A minibinder against the galectin domain of human Galectin-12

A tyrosine near the end of the galectin domain of human Galectin-12 stands out in this site, offering a binder both an aromatic ring and hydrogen-bonding groups. The binding effects and structures described here are predicted by computation, not measured in a laboratory.

Target sequence: CSHALPQGLSPGQVIIVRGLVLQEPKHFTVSLRDQAAHAPVTLRASFADRTLAWISRWGQKKLISAPFLFYPQRFFEVLLLFQEGGLKLALNGQGLGATSMNQQALEQLRELRISGSVQLYCVHS

Starting binder, 72 residues: SSFSPETRKFFKKLLKLSKKYGLKKDEDIKKLAKKLAKEMGIKLSDDNIRLFVYMVLNAMKGEKTLREMRGQ

Predicted starting complex, target first:
Amino acid sequence: CSHALPQGLSPGQVIIVRGLVLQEPKHFTVSLRDQAAHAPVTLRASFADRTLAWISRWGQKKLISAPFLFYPQRFFEVLLLFQEGGLKLALNGQGLGATSMNQQALEQLRELRISGSVQLYCVHS
Amino acid sequence: SSFSPETRKFFKKLLKLSKKYGLKKDEDIKKLAKKLAKEMGIKLSDDNIRLFVYMVLNAMKGEKTLREMRGQ
């Protein structure tokens, strides 16, 4: 699933992803992509080892130290708050941390892509 | 596979009214959901009602967390 960001993102903007985890989930990702189709930041949920992580453009993985709050056949809400130095994450209403991204990189983002073992209810920006 | 426009309208209204009435408990939101579904002519199973109640609770918690994150 793809959601366009024609002017990129600026501080204060919020993206909300609401969906349903499928019956036998393997993983899902929420990726922010630029015009060159690079994904400077990706949020990845992996059900096999129950981990949540930020994935960099080069595949570097930074684990998010938090309870894994995704369950088969249950709704979830991912909230991304964009700030000058990066973005903050809340999952199911629980703030989980932040990752760095400079403002120029935010302005170059053009697409939000959600892939994997979820059915989307809505995406708001 | 996405939710119908009718279902999205129901969720938005349920969330709005739950916030207006200050509802915090599953049971109170469930009562409102059943009443609202009748008023809107929407047939919902007990499982669907529980799902919407969970979604409303989640959305309200998310709004609170957003305010806290913005204050930091």
């Amino acid at each position: 699933c793809s959601h366009a960001l024609p002017q990129g993102l600026s501080p204060g903007q919020v993206i909300i992803v609401r969906g349903l985890v499928l019956q036998e989930p393997k993983h899902f990702t929420v990726s922010l992509r630029d015009q060159a189709a690079h994904a400077p930041v990706t949020l990845r949920a992996s059900f096999a080892d129950r981990t949540l992580a930020w994935i960099s453009r080069w595949g570097q993985k930074k684990l998010i130290s938090a309870p894994f709050l995704f369950y088969p056949q249950r709704f979830f809400e991912v909230l991304l708050l964009f700030q000058e130095g990066g973005l903050k994450l809340a999952l199911n209403g629980q703030g989980l941390g932040a990752t760095s991204m400079n403002q120029q990189a935010l302005e170059q983002l053009r697409e939000l892509r959600i892939s994997g073992s979820v059915q989307l209810y809505c995406v708001h920006s | 596979s996405s939710f119908s426009p009718e279902t999205r309208k129901f969720f938005k209204k349920l969330l709005k009214l739950s916030k207006k009435y200050g509802l915090k408990k599953d049971e109170d939101i469930k009562k409102l959901a059943k009443k609202l579904a009748k008023e809107m002519g929407i047939k919902l199973s007990d499982d669907n009602i529980r799902l919407f109640v969970y979604m409303v609770l989640n959305a309200m918690k998310g709004e609170k967390t957003l305010r806290e994150m913005r204050g930091q």

That tyrosine, Y121, lies on the target's strands with F75 and R18. The binder meets this patch with F3 in its opening loop, R8 and F11 in helix 1, and L51, Y54 and M55 in helix 3. Helix 3 continues past the target's N92–G93 loop to a hydrophobic patch of V14, L79 and L81. Each step makes replacements in the template, the best design so far.

Step 1. F11→E + Y54→F changes binder rings that rest on target R18 and Y121, and on F75, respectively. The pair is predicted to spare affinity, and the template stays. In a shifted pose, E11 forms a salt bridge with target R18, while F54 reaches F75, F76 and E77. These gains may offset the lost packing around Y121.

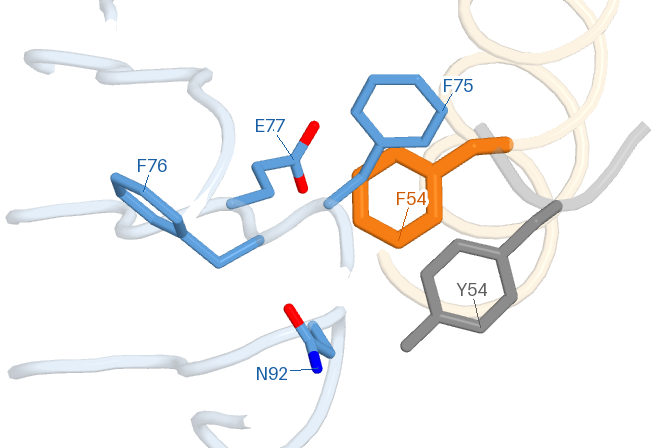
Y54→F beside target F75, F76, E77 and N92, with the old side chain gray, the new one orange and target residues blue. Here and below, any dashes link polar atoms that lie close in one sampled model; the description keeps to bonds found in a majority of the models.

Step 2. S2→N + D47→R alters a binder loop serine that grazes target Q119 and L120, and a helix 3 aspartate with no lasting contact. The pair improves predicted binding and becomes the template. N2 only brushes target L20 and Q119, and R47 brushes Q73. Such faint contacts do not explain the gain.

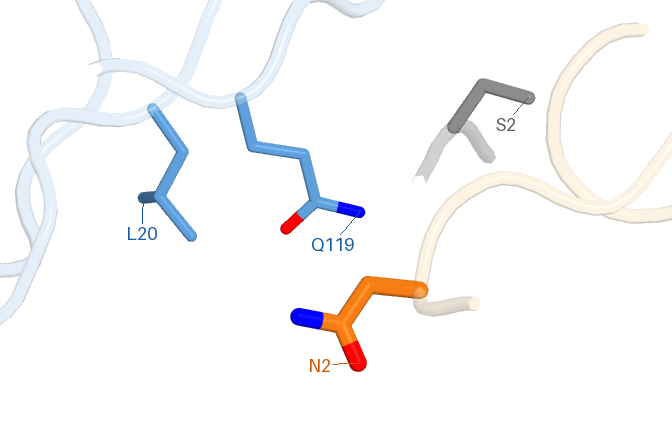
S2→N near target L20 and Q119, with the old binder laid onto the new pose.

Step 3. T7→S removes a methyl group from a helix 1 residue at the fringe of target Y121. The variant is modelled as neither stronger nor weaker and is not kept. S7 hydrogen-bonds to Y121 through both backbone and side chain, but binder R8 lets go of that tyrosine, suggesting an even trade.

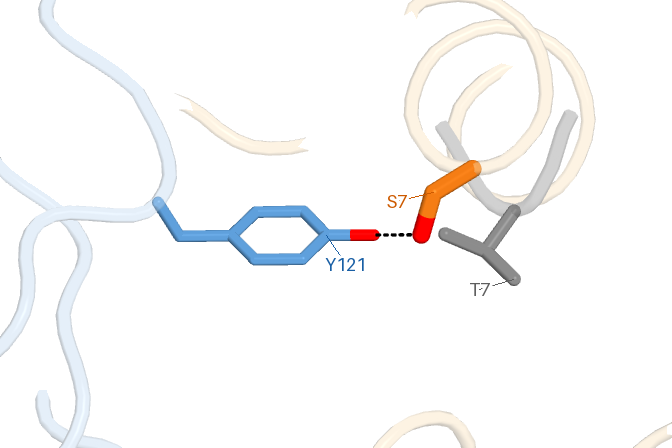
T7→S beside target Y121.

Step 4. F11→Y + R47→D adds a hydroxyl to the ring lying on target R18 and Y121, and restores aspartate where arginine skims Q73. Following these replacements, the binder is expected to bind far less tightly, so both are dropped. No reliable pose emerges. The starting design accommodates D47, which casts suspicion on the hydroxyl, though its effect is not isolated.

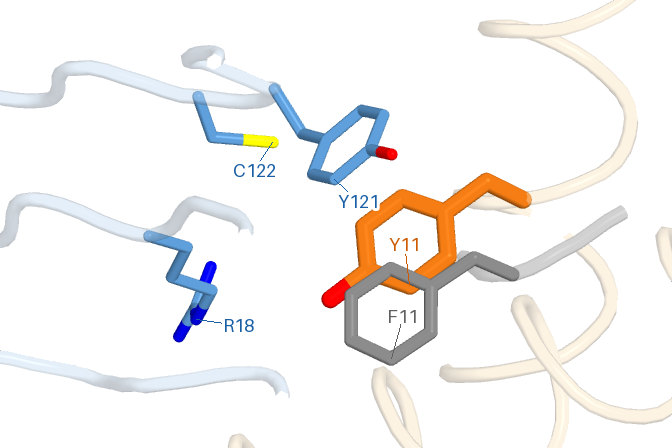
F11→Y with target R18, Y121 and C122.

Step 5. F3→Y + R8→E changes the loop ring that contacts target L20, F75 and Q119 through Y121, and the arginine that lies against Y121 and hydrogen-bonds to its backbone. One would expect this variant to bind more weakly than the template, which stands. Y3 moves to target C1, L120 and V123, and E8 to C122. Both leave Y121, a plausible cause that cannot be assigned to either alone.

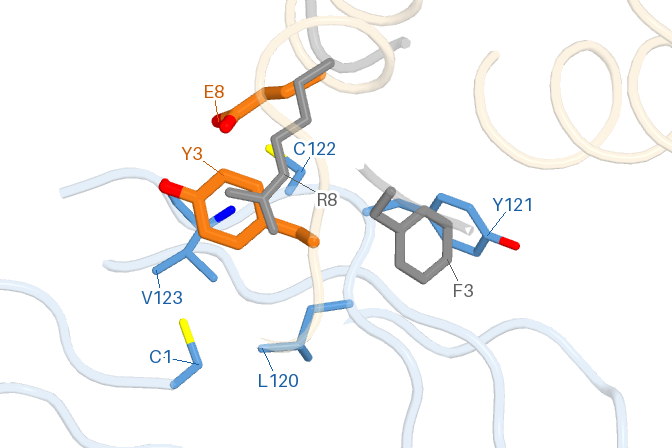
F3→Y + R8→E near target C1 and L120 through V123, with the old binder laid onto the new pose.

Step 6. Y54→S + M55→K replaces helix 3 neighbours that cover target F75, with M55 also reaching Y121. With this pair, predicted binding falls far below the template's, and neither is retained. The complex has no dependable pose. Shrinking a ring while placing a charge against an aromatic patch probably undermines hydrophobic packing.

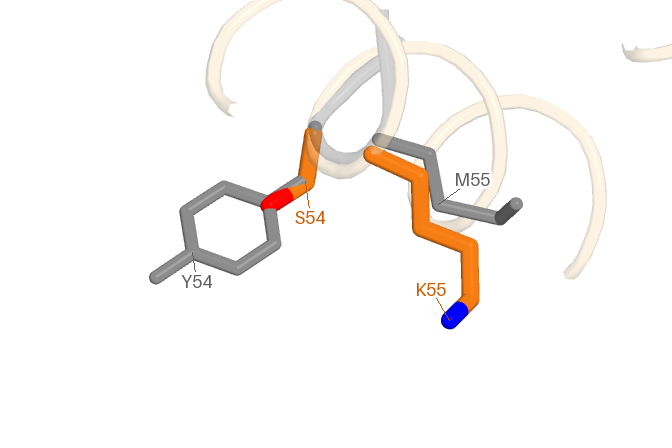
Y54→S + M55→K, with the old binder laid onto the new pose and no target residue close enough to draw.

Step 7. G62→L adds a side chain where helix 3 passes lightly over target E77, L79 and G93. The replacement compromises predicted affinity and is set aside. L62 reaches target I16 and L79, but the pose shifts and binder R8 loses Y121. The added bulk may push the binder out of its seat.

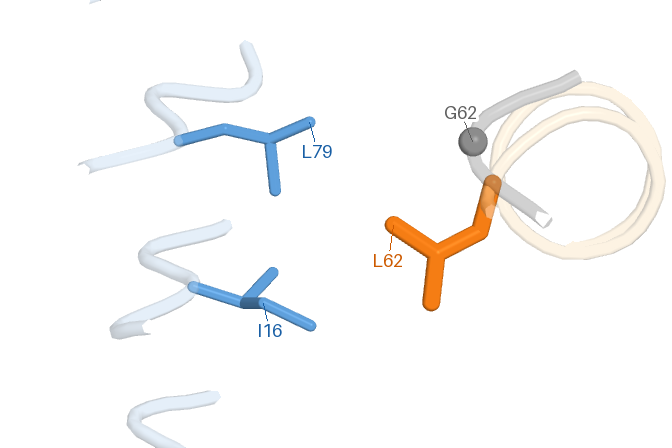
G62→L beside target I16 and L79, with the old binder laid onto the new pose.

Step 8. R8→F + G62→I exchanges the arginine holding target Y121 and the glycine near L79 for hydrophobic residues. The pair greatly weakens computed binding, leaving the template unchanged. There is no trustworthy pose to inspect. Phenylalanine cannot supply arginine's side-chain hydrogen bond, and isoleucine may crowd the interface, so either could contribute.

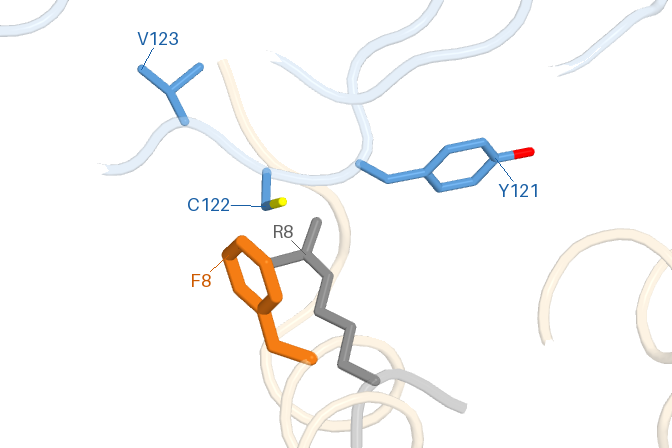
R8→F with target Y121, C122 and V123.

Step 9. R8→L + M55→F again replaces the arginine bonded to target Y121, along with the methionine on F75 and Y121. This variant is predicted to be the weaker binder and is discarded. L8 and F55 keep their packing partners, but the hydrogen bond goes, and binder F11 and Y54 lose their packing on the target. The missing bond or the rigid new ring may unsettle these neighbours.

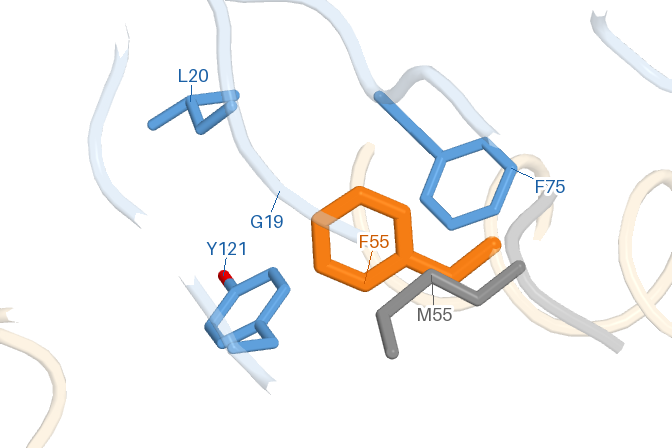
M55→F among target G19, L20, F75 and Y121.

Step 10. T65→L replaces a helix 3 threonine that sits on target G93 and hydrogen-bonds to its backbone. Following this change, the binder is expected to hold less tightly, so T65 stays. L65 touches target Q94 instead. Binder N58 gains a hydrogen bond to target N92, while binder M69 loses one to K88. A small hydroxyl-bearing residue probably suits this loop's backbone better than leucine does.

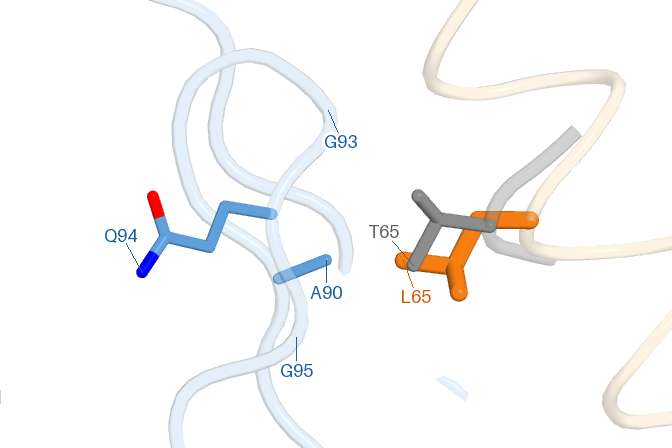
T65→L beside target A90, G93, Q94 and G95.

Step 11. R70→M changes the arginine near the end of helix 3 that hydrogen-bonds to the backbone of target G12 and leans on L81. With it, the design likely ranks far below the template in predicted affinity, and R70 remains. M70 still touches L81 but makes no bond to G12, and distant binder R8 and F11 lose their packing on target Y121. The arginine's polar tip appears to anchor the helix end.

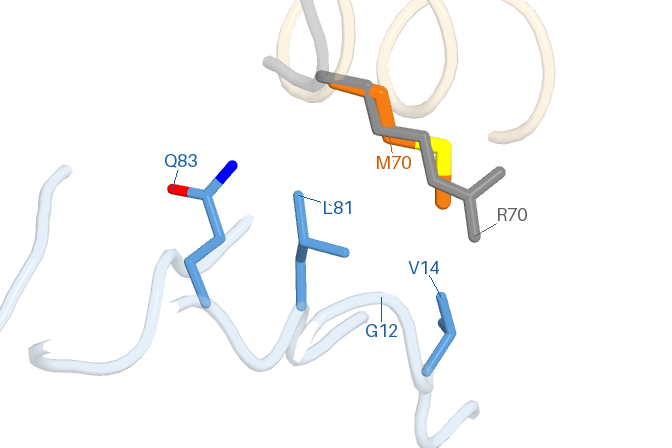
R70→M with target G12, V14, L81 and Q83.

Step 12. F52→H + M55→L changes a helix 3 phenylalanine without a stable target partner and the methionine on target F75 and Y121. The pair greatly boosts predicted affinity and becomes the template. H52 lies against F75 and hydrogen-bonds to Y121, while L55 keeps both rings and adds target R18. A polar ring beside a compact hydrophobe plausibly fits this patch better, even though binder Y54 leaves F75. Neither replacement can take sole credit.

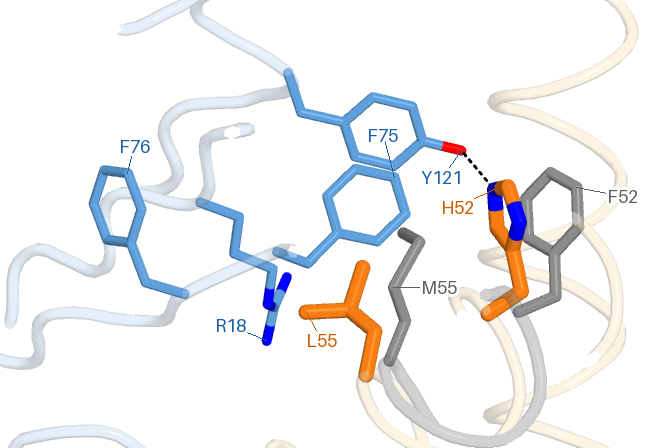
F52→H + M55→L against target R18, F75, F76 and Y121.

Step 13. L55→M + A59→N restores methionine where leucine meets target R18, F75 and Y121, and enlarges a helix 3 alanine just within reach of R18 and E77. The pair sharply weakens modelled binding and is rejected. N59 hydrogen-bonds to target E77, but M55 lacks the R18 contact and binder H52 slips off F75. Losing leucine, crowding position 59, or both may outweigh the new bond.

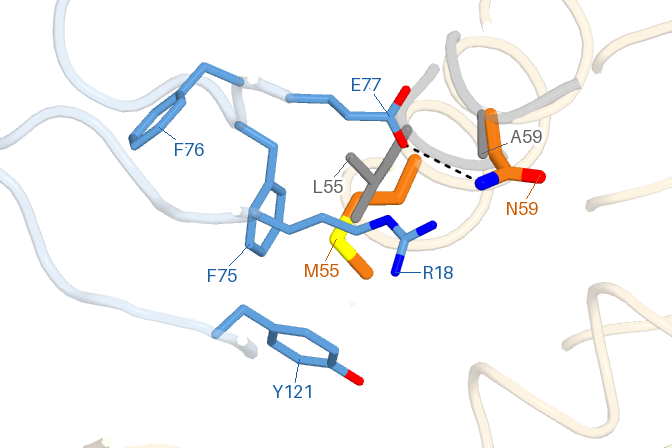
L55→M + A59→N with target R18, F75, F76, E77 and Y121.

Step 14. R8→K + L66→M alters the arginine on target Y121 and a helix 3 leucine spanning V14, L79 and L81. The variant is computed to be neither stronger nor weaker, so the template holds. K8 preserves both the packing and the backbone hydrogen bond at Y121, suggesting that another long donor can serve. M66 retains only target V14, with no evident net cost in this pairing.

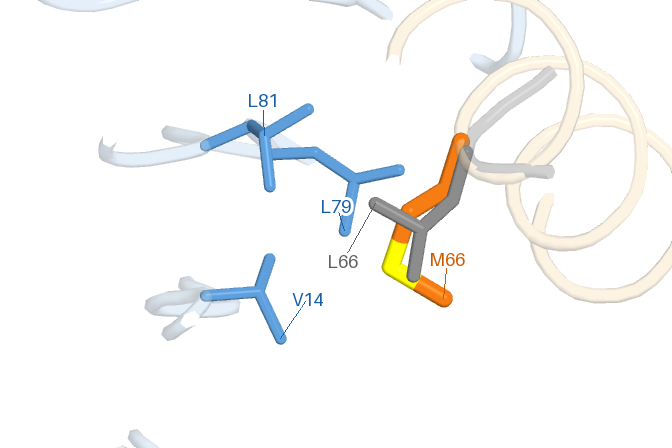
L66→M beside target V14, L79 and L81.

Step 15. N2→L + F3→H changes the opening loop, where N2 skims target Q119 and F3 rests on L20, F75 and Y121. Following these replacements, the binder is predicted to bind about as tightly as the template, which is retained. L2 makes only glancing contacts, while H3 touches and hydrogen-bonds to Q119. That bond may compensate for lost packing and for binder R8's lost bond to target Y121.

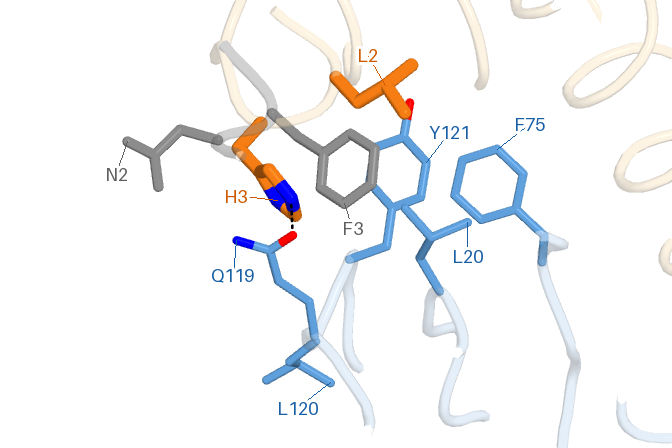
N2→L + F3→H near target L20, F75, Q119, L120 and Y121.

Step 16. F3→M puts a flexible chain in place of the loop ring on target L20, F75 and Y121. One would expect this variant to bind more weakly, and F3 is kept. M3 contacts target L20 and Q119 through Y121 but misses F75. Histidine also misses F75 in step 15, so the loss probably matters here because methionine brings neither a ring nor a compensating hydrogen bond.

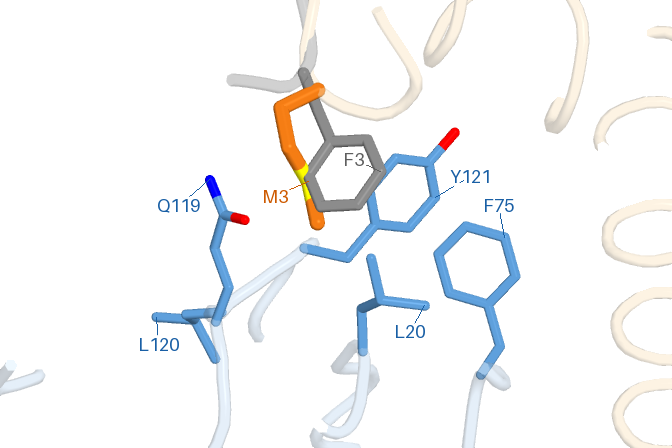
F3→M among target L20, F75, Q119, L120 and Y121.

Step 17. M69→W enlarges a helix 3 residue that touches target L81 and K88 and bonds to K88 through its own backbone. With it, the design likely ranks slightly above the template in predicted binding, and it is carried forward. W69 spreads over target L81, K88, L89, A90 and G95. The wider coverage may just outweigh the loss of the K88 bond and of binder R70's contact with L81.

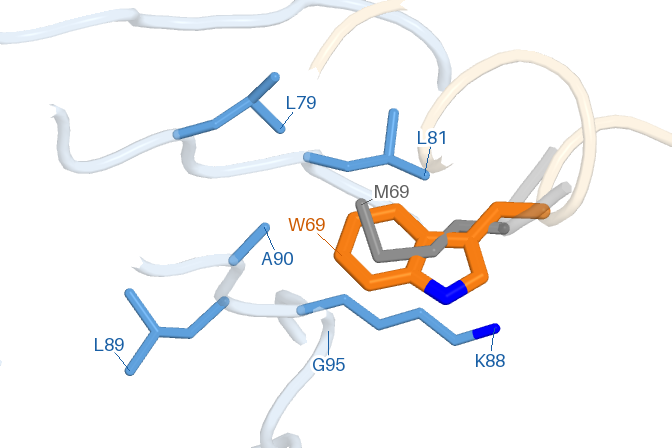
M69→W with target L79, L81, K88, L89, A90 and G95.

Step 18. S1→Q lengthens the binder's first residue, which only grazes target Q119. The replacement is predicted to leave affinity about unchanged and is not adopted. Q1 touches target L20 and bonds through its backbone to Q119. Contacts at a presumably mobile chain end may be worth little.

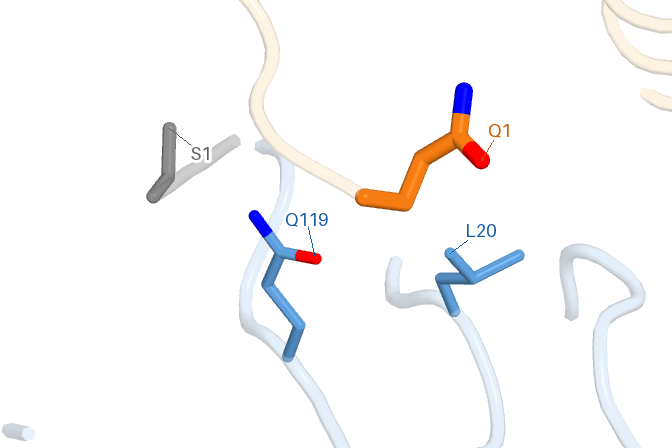
S1→Q near target L20 and Q119, with the old binder laid onto the new pose.

The best design overall comes from step 17. It carries S2→N + D47→R + F52→H + M55→L + M69→W, has a confidently modelled interface, and is predicted to bind far better than the start.

Final sequence: SNFSPETRKFFKKLLKLSKKYGLKKDEDIKKLAKKLAKEMGIKLSDRNIRLHVYLVLNAMKGEKTLREWRGQ

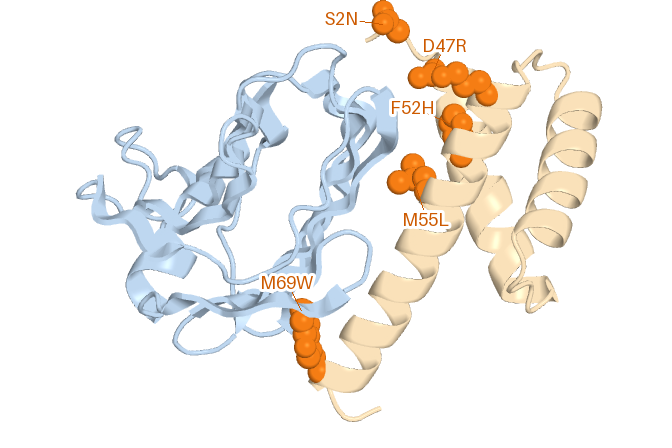
The whole final complex, with the target pale blue, the binder pale orange and side chains that differ from the start as orange spheres.

The predictions favor a close fit around target Y121, F75 and R18. The largest gain comes from binder H52 and L55 together, pairing a hydrogen-bonding ring with a branched hydrophobe. Binder F3 and F11 complete the packing, although histidine at 3 and glutamate at 11 are tolerated in paired replacements where each finds a polar partner. Position 8 appears to suit a long, positively charged donor, arginine or lysine, that reaches the backbone of target Y121.

Farther along helix 3, the predictions favor hydrogen bonds to the target's backbone, from binder T65 to G93 and especially from R70 to G12. Between these, position 66 suits a hydrophobe against target V14, and tryptophan at 69 adds a slight benefit around L81 and A90. Binder N2 and R47 help as a pair, for unclear reasons.

The changes to avoid, by these predictions, are hydrophobic replacements for binder T65 or R70, bulk at G62, and methionine at 3. Lysine or phenylalanine at 55, serine at 54, asparagine at 59 and tyrosine at 11 are also suspect, though each appears only in a pair. Added contact seems useful mainly when it leaves the backbone hydrogen bonds and the fit around target Y121 intact.